# A nanobody at the tryptophan loop of a Panacea domain-containing protein

A loop tryptophan lay at the centre of the site on the target, a Panacea domain-containing protein from Ligilactobacillus. All structures and changes in binding described here were computed, not measured.

Target sequence: MYNVLKIVNWMRVKNKAELIENKDAEELTQMKAMKLLYYVQGVSLVYLKHRMFPDDILAWKYGPAVSKVHQEYQGQREIVGEVSENDIDDYNELSANSKVNDVLNTVWDSRHHSS

Starting nanobody, numbered sequentially along the chain like the target: QVQLVESGGGSVQAGGSLRLSCAASGNTSSIDTMGWFRQAPGKEREGVAALITVNGFTYYADSVKGRFTVSLDNAKNTVYLQMNSLKPEDTALYYCAAITDPEDPYYFEESEVDYWGQGTQVTVSA

In silico complex, binder last:
Amino acid sequence: MYNVLKIVNWMRVKNKAELIENKDAEELTQMKAMKLLYYVQGVSLVYLKHRMFPDDILAWKYGPAVSKVHQEYQGQREIVGEVSENDIDDYNELSANSKVNDVLNTVWDSRHHSS
Amino acid sequence: QVQLVESGGGSVQAGGSLRLSCAASGNTSSIDTMGWFRQAPGKEREGVAALITVNGFTYYADSVKGRFTVSLDNAKNTVYLQMNSLKPEDTALYYCAAITDPEDPYYFEESEVDYWGQGTQVTVSA
Repeated sequence: MYNVLKIVNWMRVKNKAELIENKDAEELTQMKAMKLLYYVQGVSLVYLKHRMFPDDILAWKYGPAVSKVHQEYQGQREIVGEVSENDIDDYNELSANSKVNDVLNTVWDSRHHSS
Repeated sequence: QVQLVESGGGSVQAGGSLRLSCAASGNTSSIDTMGWFRQAPGKEREGVAALITVNGFTYYADSVKGRFTVSLDNAKNTVYLQMNSLKPEDTALYYCAAITDPEDPYYFEESEVDYWGQGTQVTVSA
């Protein structure tokens, strides 16, 4: 299992690359990151047979919520900003595990949820 | 409609403590976030602390982290601001605020506030 903030850092690095390459790309929001974490955990349980992160996912009317993510980014709508060397290290760590990377990319590439 | 009534303001020496209360009445089930703003003389009103009522998530301005604590008594529909280690720069008029049905629940800004209290003065002497 990974620290959930490492998984968010993977998403921030992924989105930063998109923002640099495509002027029409949208910056990742705290709310969107929490929805993606819900799917990361679900896909991990189905395909890897274990949790990706230990944190509880709370349900409420605005979708999934993860307390540690809120504490890290409280008051911020957009959460990417400037990407640090530590953020890139987290991205590289997760990407180096082929099964984890497959889960993360599957969720990221499907981020428009079908109804 | 929602009504907000603040109490607990006053004067204290630097290093002291105060506890503000804000009792909500009326359609309180519509409130998603309760919190506190403050306005010092000659300054813009700024967010201090807030709490999302259903999940307990909190926001704190950097200037008050570790010193102030926001909490909610659901039975009384009352939000509290415990202010410890007070400094002269904490001197301000403190307003209770309520947000109903926000566009983004994680974004705590004055433009999102639907209901305001009357304000309670906090004065911290050196």

That tryptophan, target W60, was flanked by binder I52 and V54 from CDR2 and P105 and Y106 from CDR3. Binder F57 lay against target L58, A65, S67 and H70, and binder Y59 against target Q74 and G75. Binder D32 and D104 formed salt bridges with target K61 and R77, respectively. This design was the first baseline.

## CDR3 and the target's G75–R77 loop

Trial 1 introduced N55I, T58L and Y107E, and the complex was predicted to be less stable. The original residues had only grazed the target: N55 at W60, T58 at H70 and Q74, and Y107 at G75. Such light contacts did not explain why the variant could not be placed reliably.

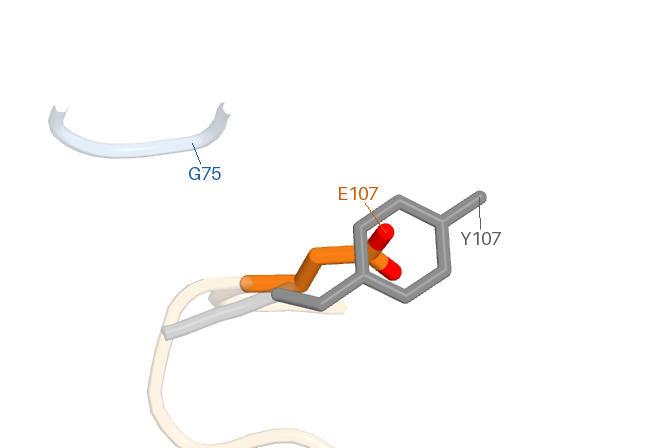
Y107E beside target G75, with the old side chain gray, the new one orange and the target blue. Throughout, dashed lines are the polar contacts of just the one model drawn; a bond that most other predictions lack is treated as absent in the text.

In trial 2, the predicted affinity of the N55W, Y106W, Y107F variant decreased. Binder Y106 had contacted target Q30, M31, M34, W60 and H70, with a hydrogen bond to W60 and a backbone pairing with G75. The new pose was uncertain. A bulkier indole may not have fitted there, although that substitution was not isolated.

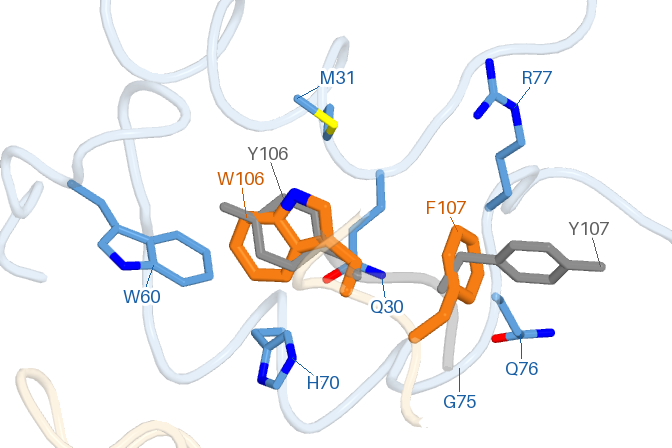
Y106W and Y107F among target Q30, M31, W60, H70 and G75–R77.

Trial 3, Y107E alone, gave a predicted affinity loss. Exchanging the aromatic ring for a carboxylate left no dependable pose, which the tyrosine's faint contact with target G75 did not account for.

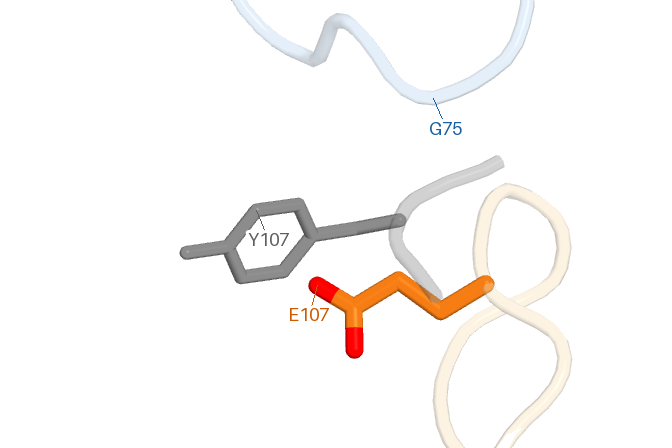
Y107E next to target G75.

Incorporating D104W, P105I and Y107L in trial 4 was predicted to reduce affinity. The substitutions removed the charge paired with target R77 and the proline resting on target W60 and Y62. Either loss could have contributed to the unresolved binding mode.

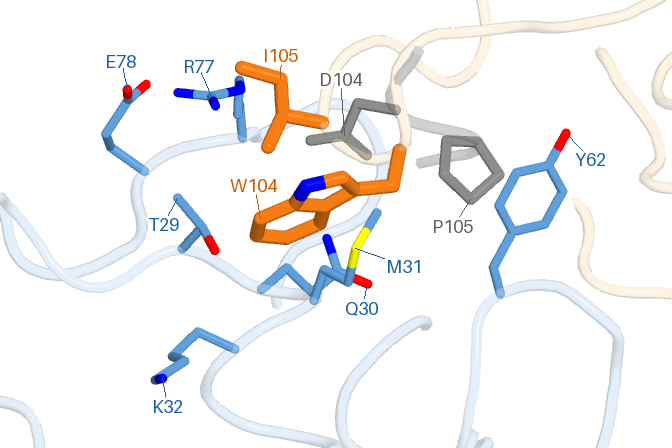
D104W and P105I overlaid on the earlier pose, near target M31, Y62 and R77.

When the starting binder acquired T28V, T33I and Y107E in trial 5, the modelled complex became far more stable, and this variant became the baseline. Binder E107 now lay against target R77, though without a salt bridge. Binder D101 gained a salt bridge with target K61, and the backbone of binder P102 gained a hydrogen bond to target Y62, while binder D32 lost its own.

Because Y107E alone had been unfavorable, the difference from trial 3 came from one or both CDR1 substitutions. Neither position made a lasting target contact before or after, so the effect was presumably indirect, perhaps through hydrophobic packing that positioned the binder's loops. Whether E107 itself helped remained unknown.

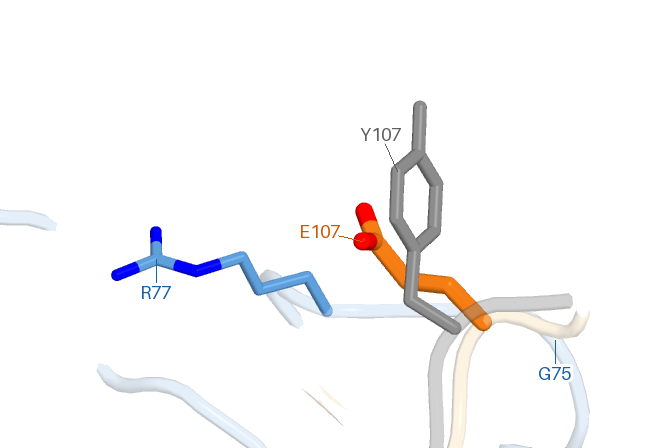
Y107E with target G75 and R77.

## CDR2 and the surface around target L58

In trial 6, the N55I variant's predicted affinity increased, and the substitution joined the baseline. The asparagine had only brushed target L58, W60 and A65, whereas isoleucine packed against L58 and W60. A branched hydrocarbon probably suited these nonpolar side chains better than an amide. Its companions or the different background may have masked this benefit in trial 1.

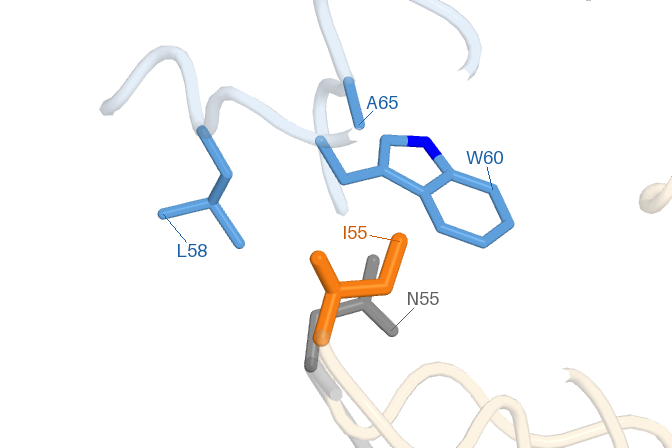
N55I beside target L58, W60 and A65.

Trial 7, F57Y, produced a large predicted affinity loss. The ring kept its contacts with target L58, A65, V66, S67 and H70 and added a hydrogen bond to the S67 backbone. Binder D32 regained its bond to target Y62, but binder I55 no longer packed against target L58. Accommodating the hydroxyl may have cost more in desolvation and neighbouring packing than the new bonds returned.

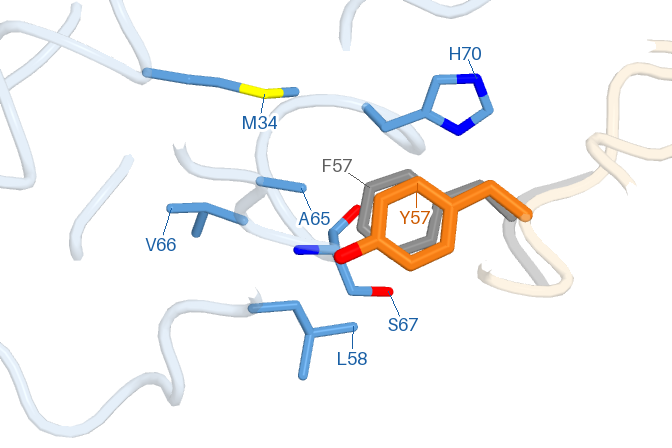
F57Y among target M34, L58, A65, V66, S67 and H70.

Incorporating I55L, Y59H and P105G in trial 8 sharply reduced computed affinity. Binder I55 had contacted target L58 and W60, Y59 had covered target Q74 and G75, and P105 had met target M31, W60 and Y62. No reliable pose emerged. Glycine would remove both proline's packing surface and its backbone restraint, but any of the substitutions could have mattered.

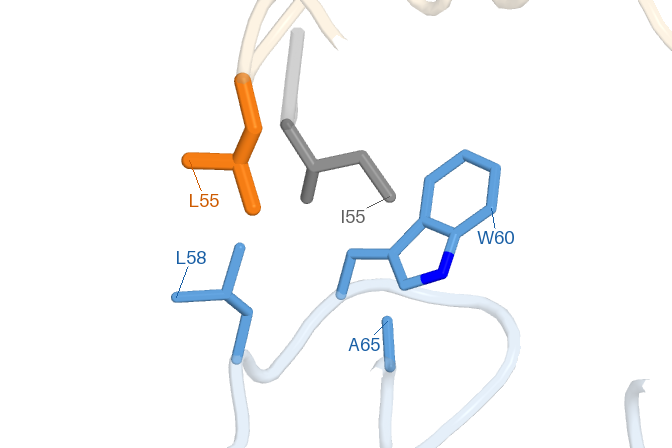
I55L overlaid on the earlier pose, with target L58, W60 and A65.

## The target's K61–Y62 and Q74–G75 segments

With Y59T, D101I and P105T in trial 9, the complex was predicted to be much less stable. Isoleucine could not reproduce binder D101's salt bridge with target K61, and threonines replaced rings that had lain against the target. The variant's placement was too doubtful to show what contacts survived.

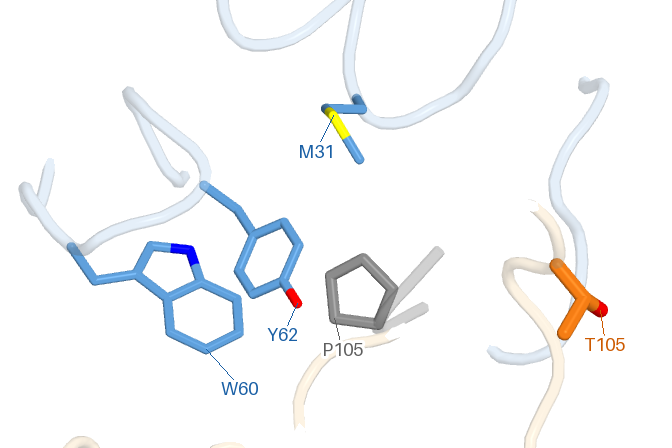
P105T overlaid on the earlier pose, near target M31, W60 and Y62.

In trial 10, the expected affinity of the Y59I, D101E, P102S variant fell steeply. Binder I59 contacted target H70 instead of Q74 and G75, and binder Y106 lost its packing with H70. Binder E101 preserved the salt bridge with target K61, while S102 kept the backbone hydrogen bond to target Y62 but not proline's packing. New contacts from binder D32 to target Y62 and from the binder T58 backbone to target H70 apparently did not offset the lost ring contacts.

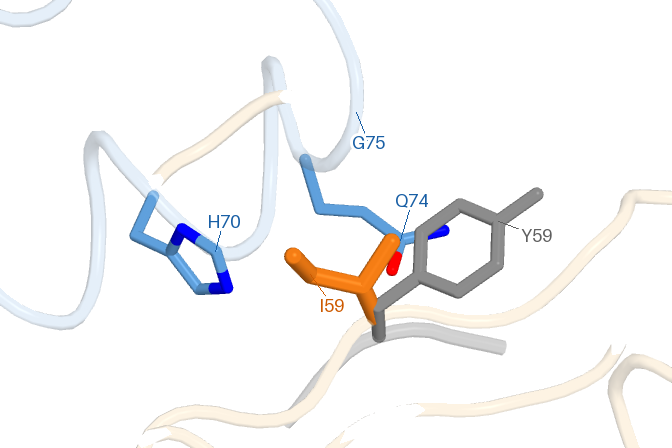
Y59I with target H70, Q74 and G75.

## The binder residues around target W60

Trial 11 combined I52W, F57L and P102A, for a large predicted loss of affinity. It put a much bulkier residue against target W60 while shrinking those that had met target A65–S67 and Y62. Crowding and lost packing were both plausible, but the pose was too uncertain to distinguish them.

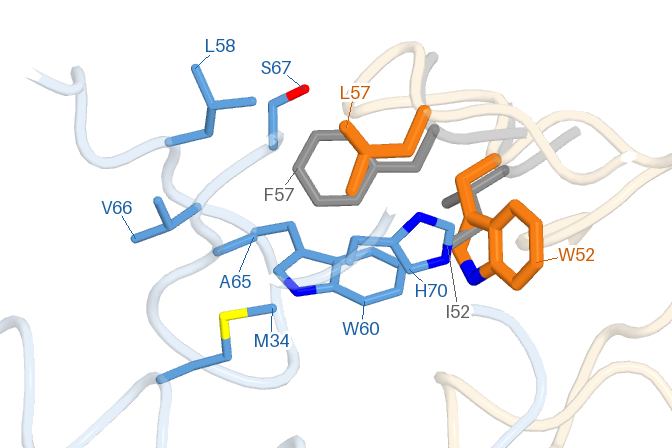
F57L and I52W among target L58, W60, A65–S67 and H70.

Introducing Y59D, P102V and P105N in trial 12 was expected to lower affinity greatly. Both binder prolines against target Y62 were replaced, along with the tyrosine over target Q74 and G75. No convincing complex resulted, possibly in part because CDR3 had become more flexible.

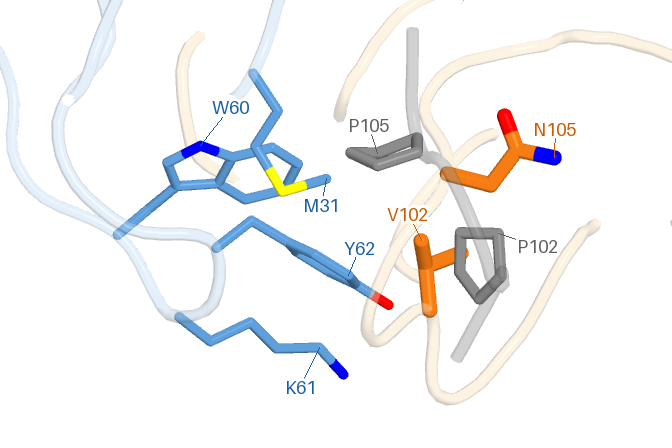
P105N and P102V overlaid on the earlier pose, with target M31 and W60–Y62.

Once the binder carried I52Y, P105V and Y106T in trial 13, the modelled complex was far less stable. Each original residue had contacted target W60, and threonine was probably too short to span the surface that binder Y106 had covered. The variant had no well-defined pose.

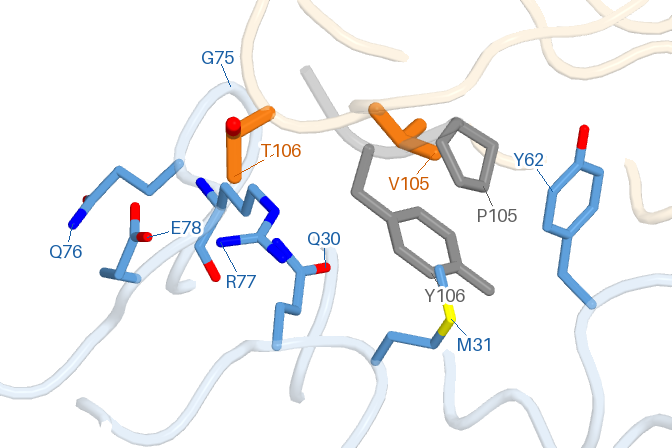
Y106T and P105V overlaid on the earlier pose, near target Q30, M31, Y62 and G75.

## The binder's aromatic rings near target H70 and G75

In trial 14, the computed affinity of the F57I, Y59S, F108M variant decreased markedly. Binder F108 had only skimmed target G75, so removal of the more extensively packed F57 and Y59 rings seemed the likelier cause. The replacements could not be located with confidence.

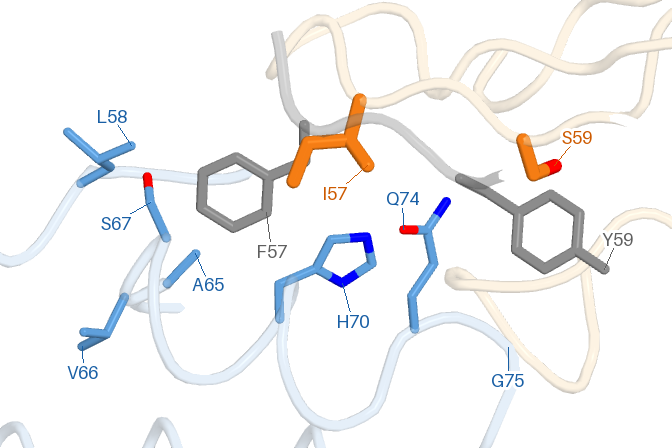
F57I and Y59S with target L58, A65–S67, H70, Q74 and G75.

Trial 15, with Y59S, D101S and P102S, led to a large predicted affinity loss. Small, neutral serines offered neither the rings that had met target Q74, G75 and Y62 nor a charge to pair with target K61. The binding mode was unresolved, and these effects could not be separated.

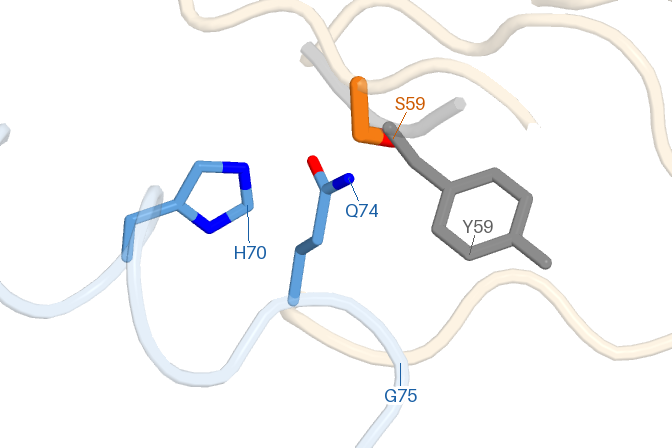
Y59S beside target H70, Q74 and G75.

Incorporating F57D, T58G and Y106R in trial 16 strongly reduced predicted affinity, and the binder adopted a different pose. Binder D57 contacted target V46, and G58 lacked even threonine's light contact with target H70 and Q74. Binder R106 lay against target Y38, A59 and P64 and hydrogen-bonded to the L58 backbone. The shift suggested that charged side chains were poorly suited to the surfaces the rings had occupied.

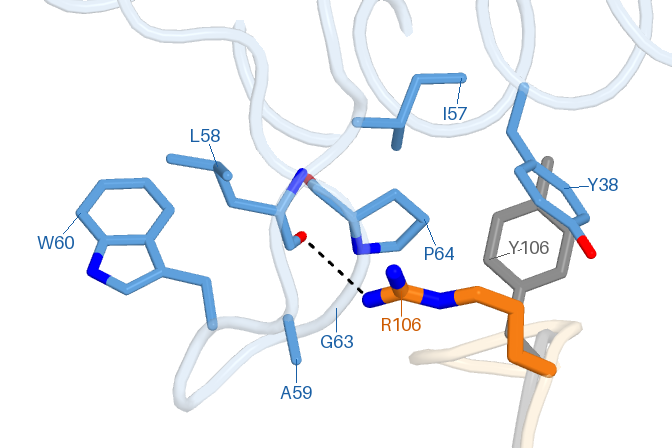
Y106R with the old binder overlaid on the new pose, near target Y38, L58, A59 and P64.

With Y59D alone in trial 17, the complex was expected to be far less stable, and no trustworthy pose remained. Because glycine has no side chain, target G75 and neighbouring Q74 plausibly offered a flat surface suited to a broad ring. That reading also fitted the H, T, I and S variants at binder position 59, although those had carried other substitutions.

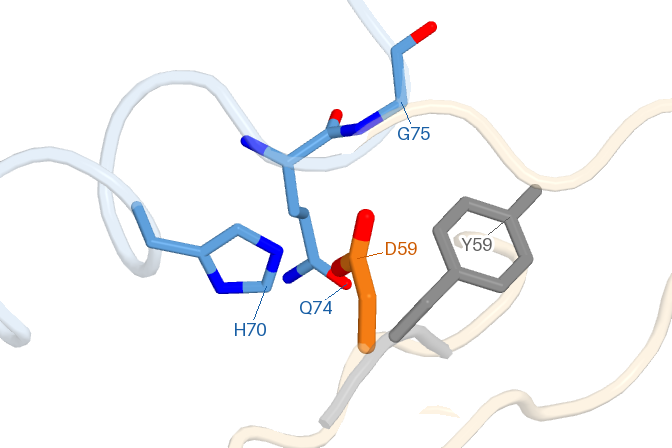
Y59D overlaid on the earlier pose, with target H70, Q74 and G75.

In trial 18, the predicted affinity of the F57D, Y106K, F108I variant dropped sharply. Charges again replaced the rings that had faced target L58 and A65 on one side and M31, M34 and W60 on the other. The pose was indeterminate, and the cost of burying charge seemed a likelier cause than altering binder F108's marginal contact with target G75.

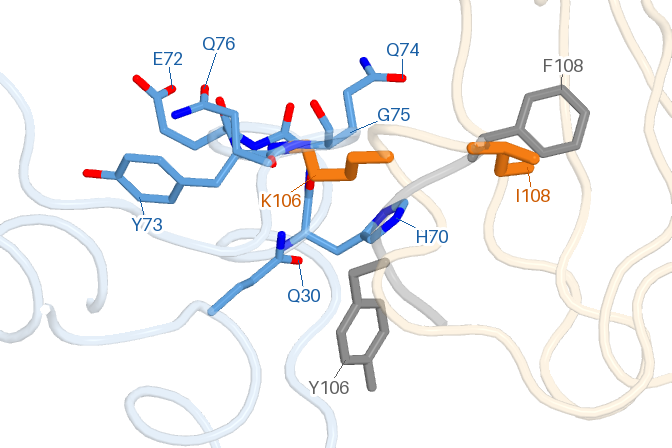
Y106K and F108I overlaid on the earlier pose, near target Q30 and H70–Q76.

## What the target favored

The best design was the baseline set in trial 6, carrying T28V, T33I, N55I and Y107E. It had a confidently modelled interface and was predicted to bind far better than the starting nanobody.

Final sequence: QVQLVESGGGSVQAGGSLRLSCAASGNVSSIDIMGWFRQAPGKEREGVAALITVIGFTYYADSVKGRFTVSLDNAKNTVYLQMNSLKPEDTALYYCAAITDPEDPYEFEESEVDYWGQGTQVTVSA

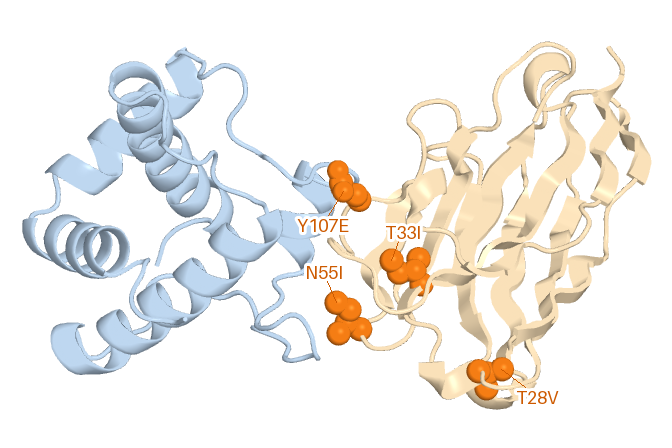
The final complex, with the target pale blue, the binder pale orange and the substituted side chains as orange spheres.

The predictions favored nonpolar packing around target W60 and L58, supplied by binder I52, V54, I55, F57, P105 and Y106. Single substitutions gave the clearest preferences: isoleucine over asparagine at 55, phenylalanine over tyrosine at 57, and tyrosine over aspartate at 59. Support for the binder's P102 and P105 against target Y62, Y106 against target W60, and acidic D101 and D104 opposite target K61 and R77 came only from contacts and combined substitutions. Binder E107 was favored only alongside hydrophobic V28 and I33.

The predictions argued against small or charged replacements for the binder's rings at 57, 59 and 106, against variants that removed its interface prolines, and against adding a hydroxyl to F57, even one that formed a hydrogen bond.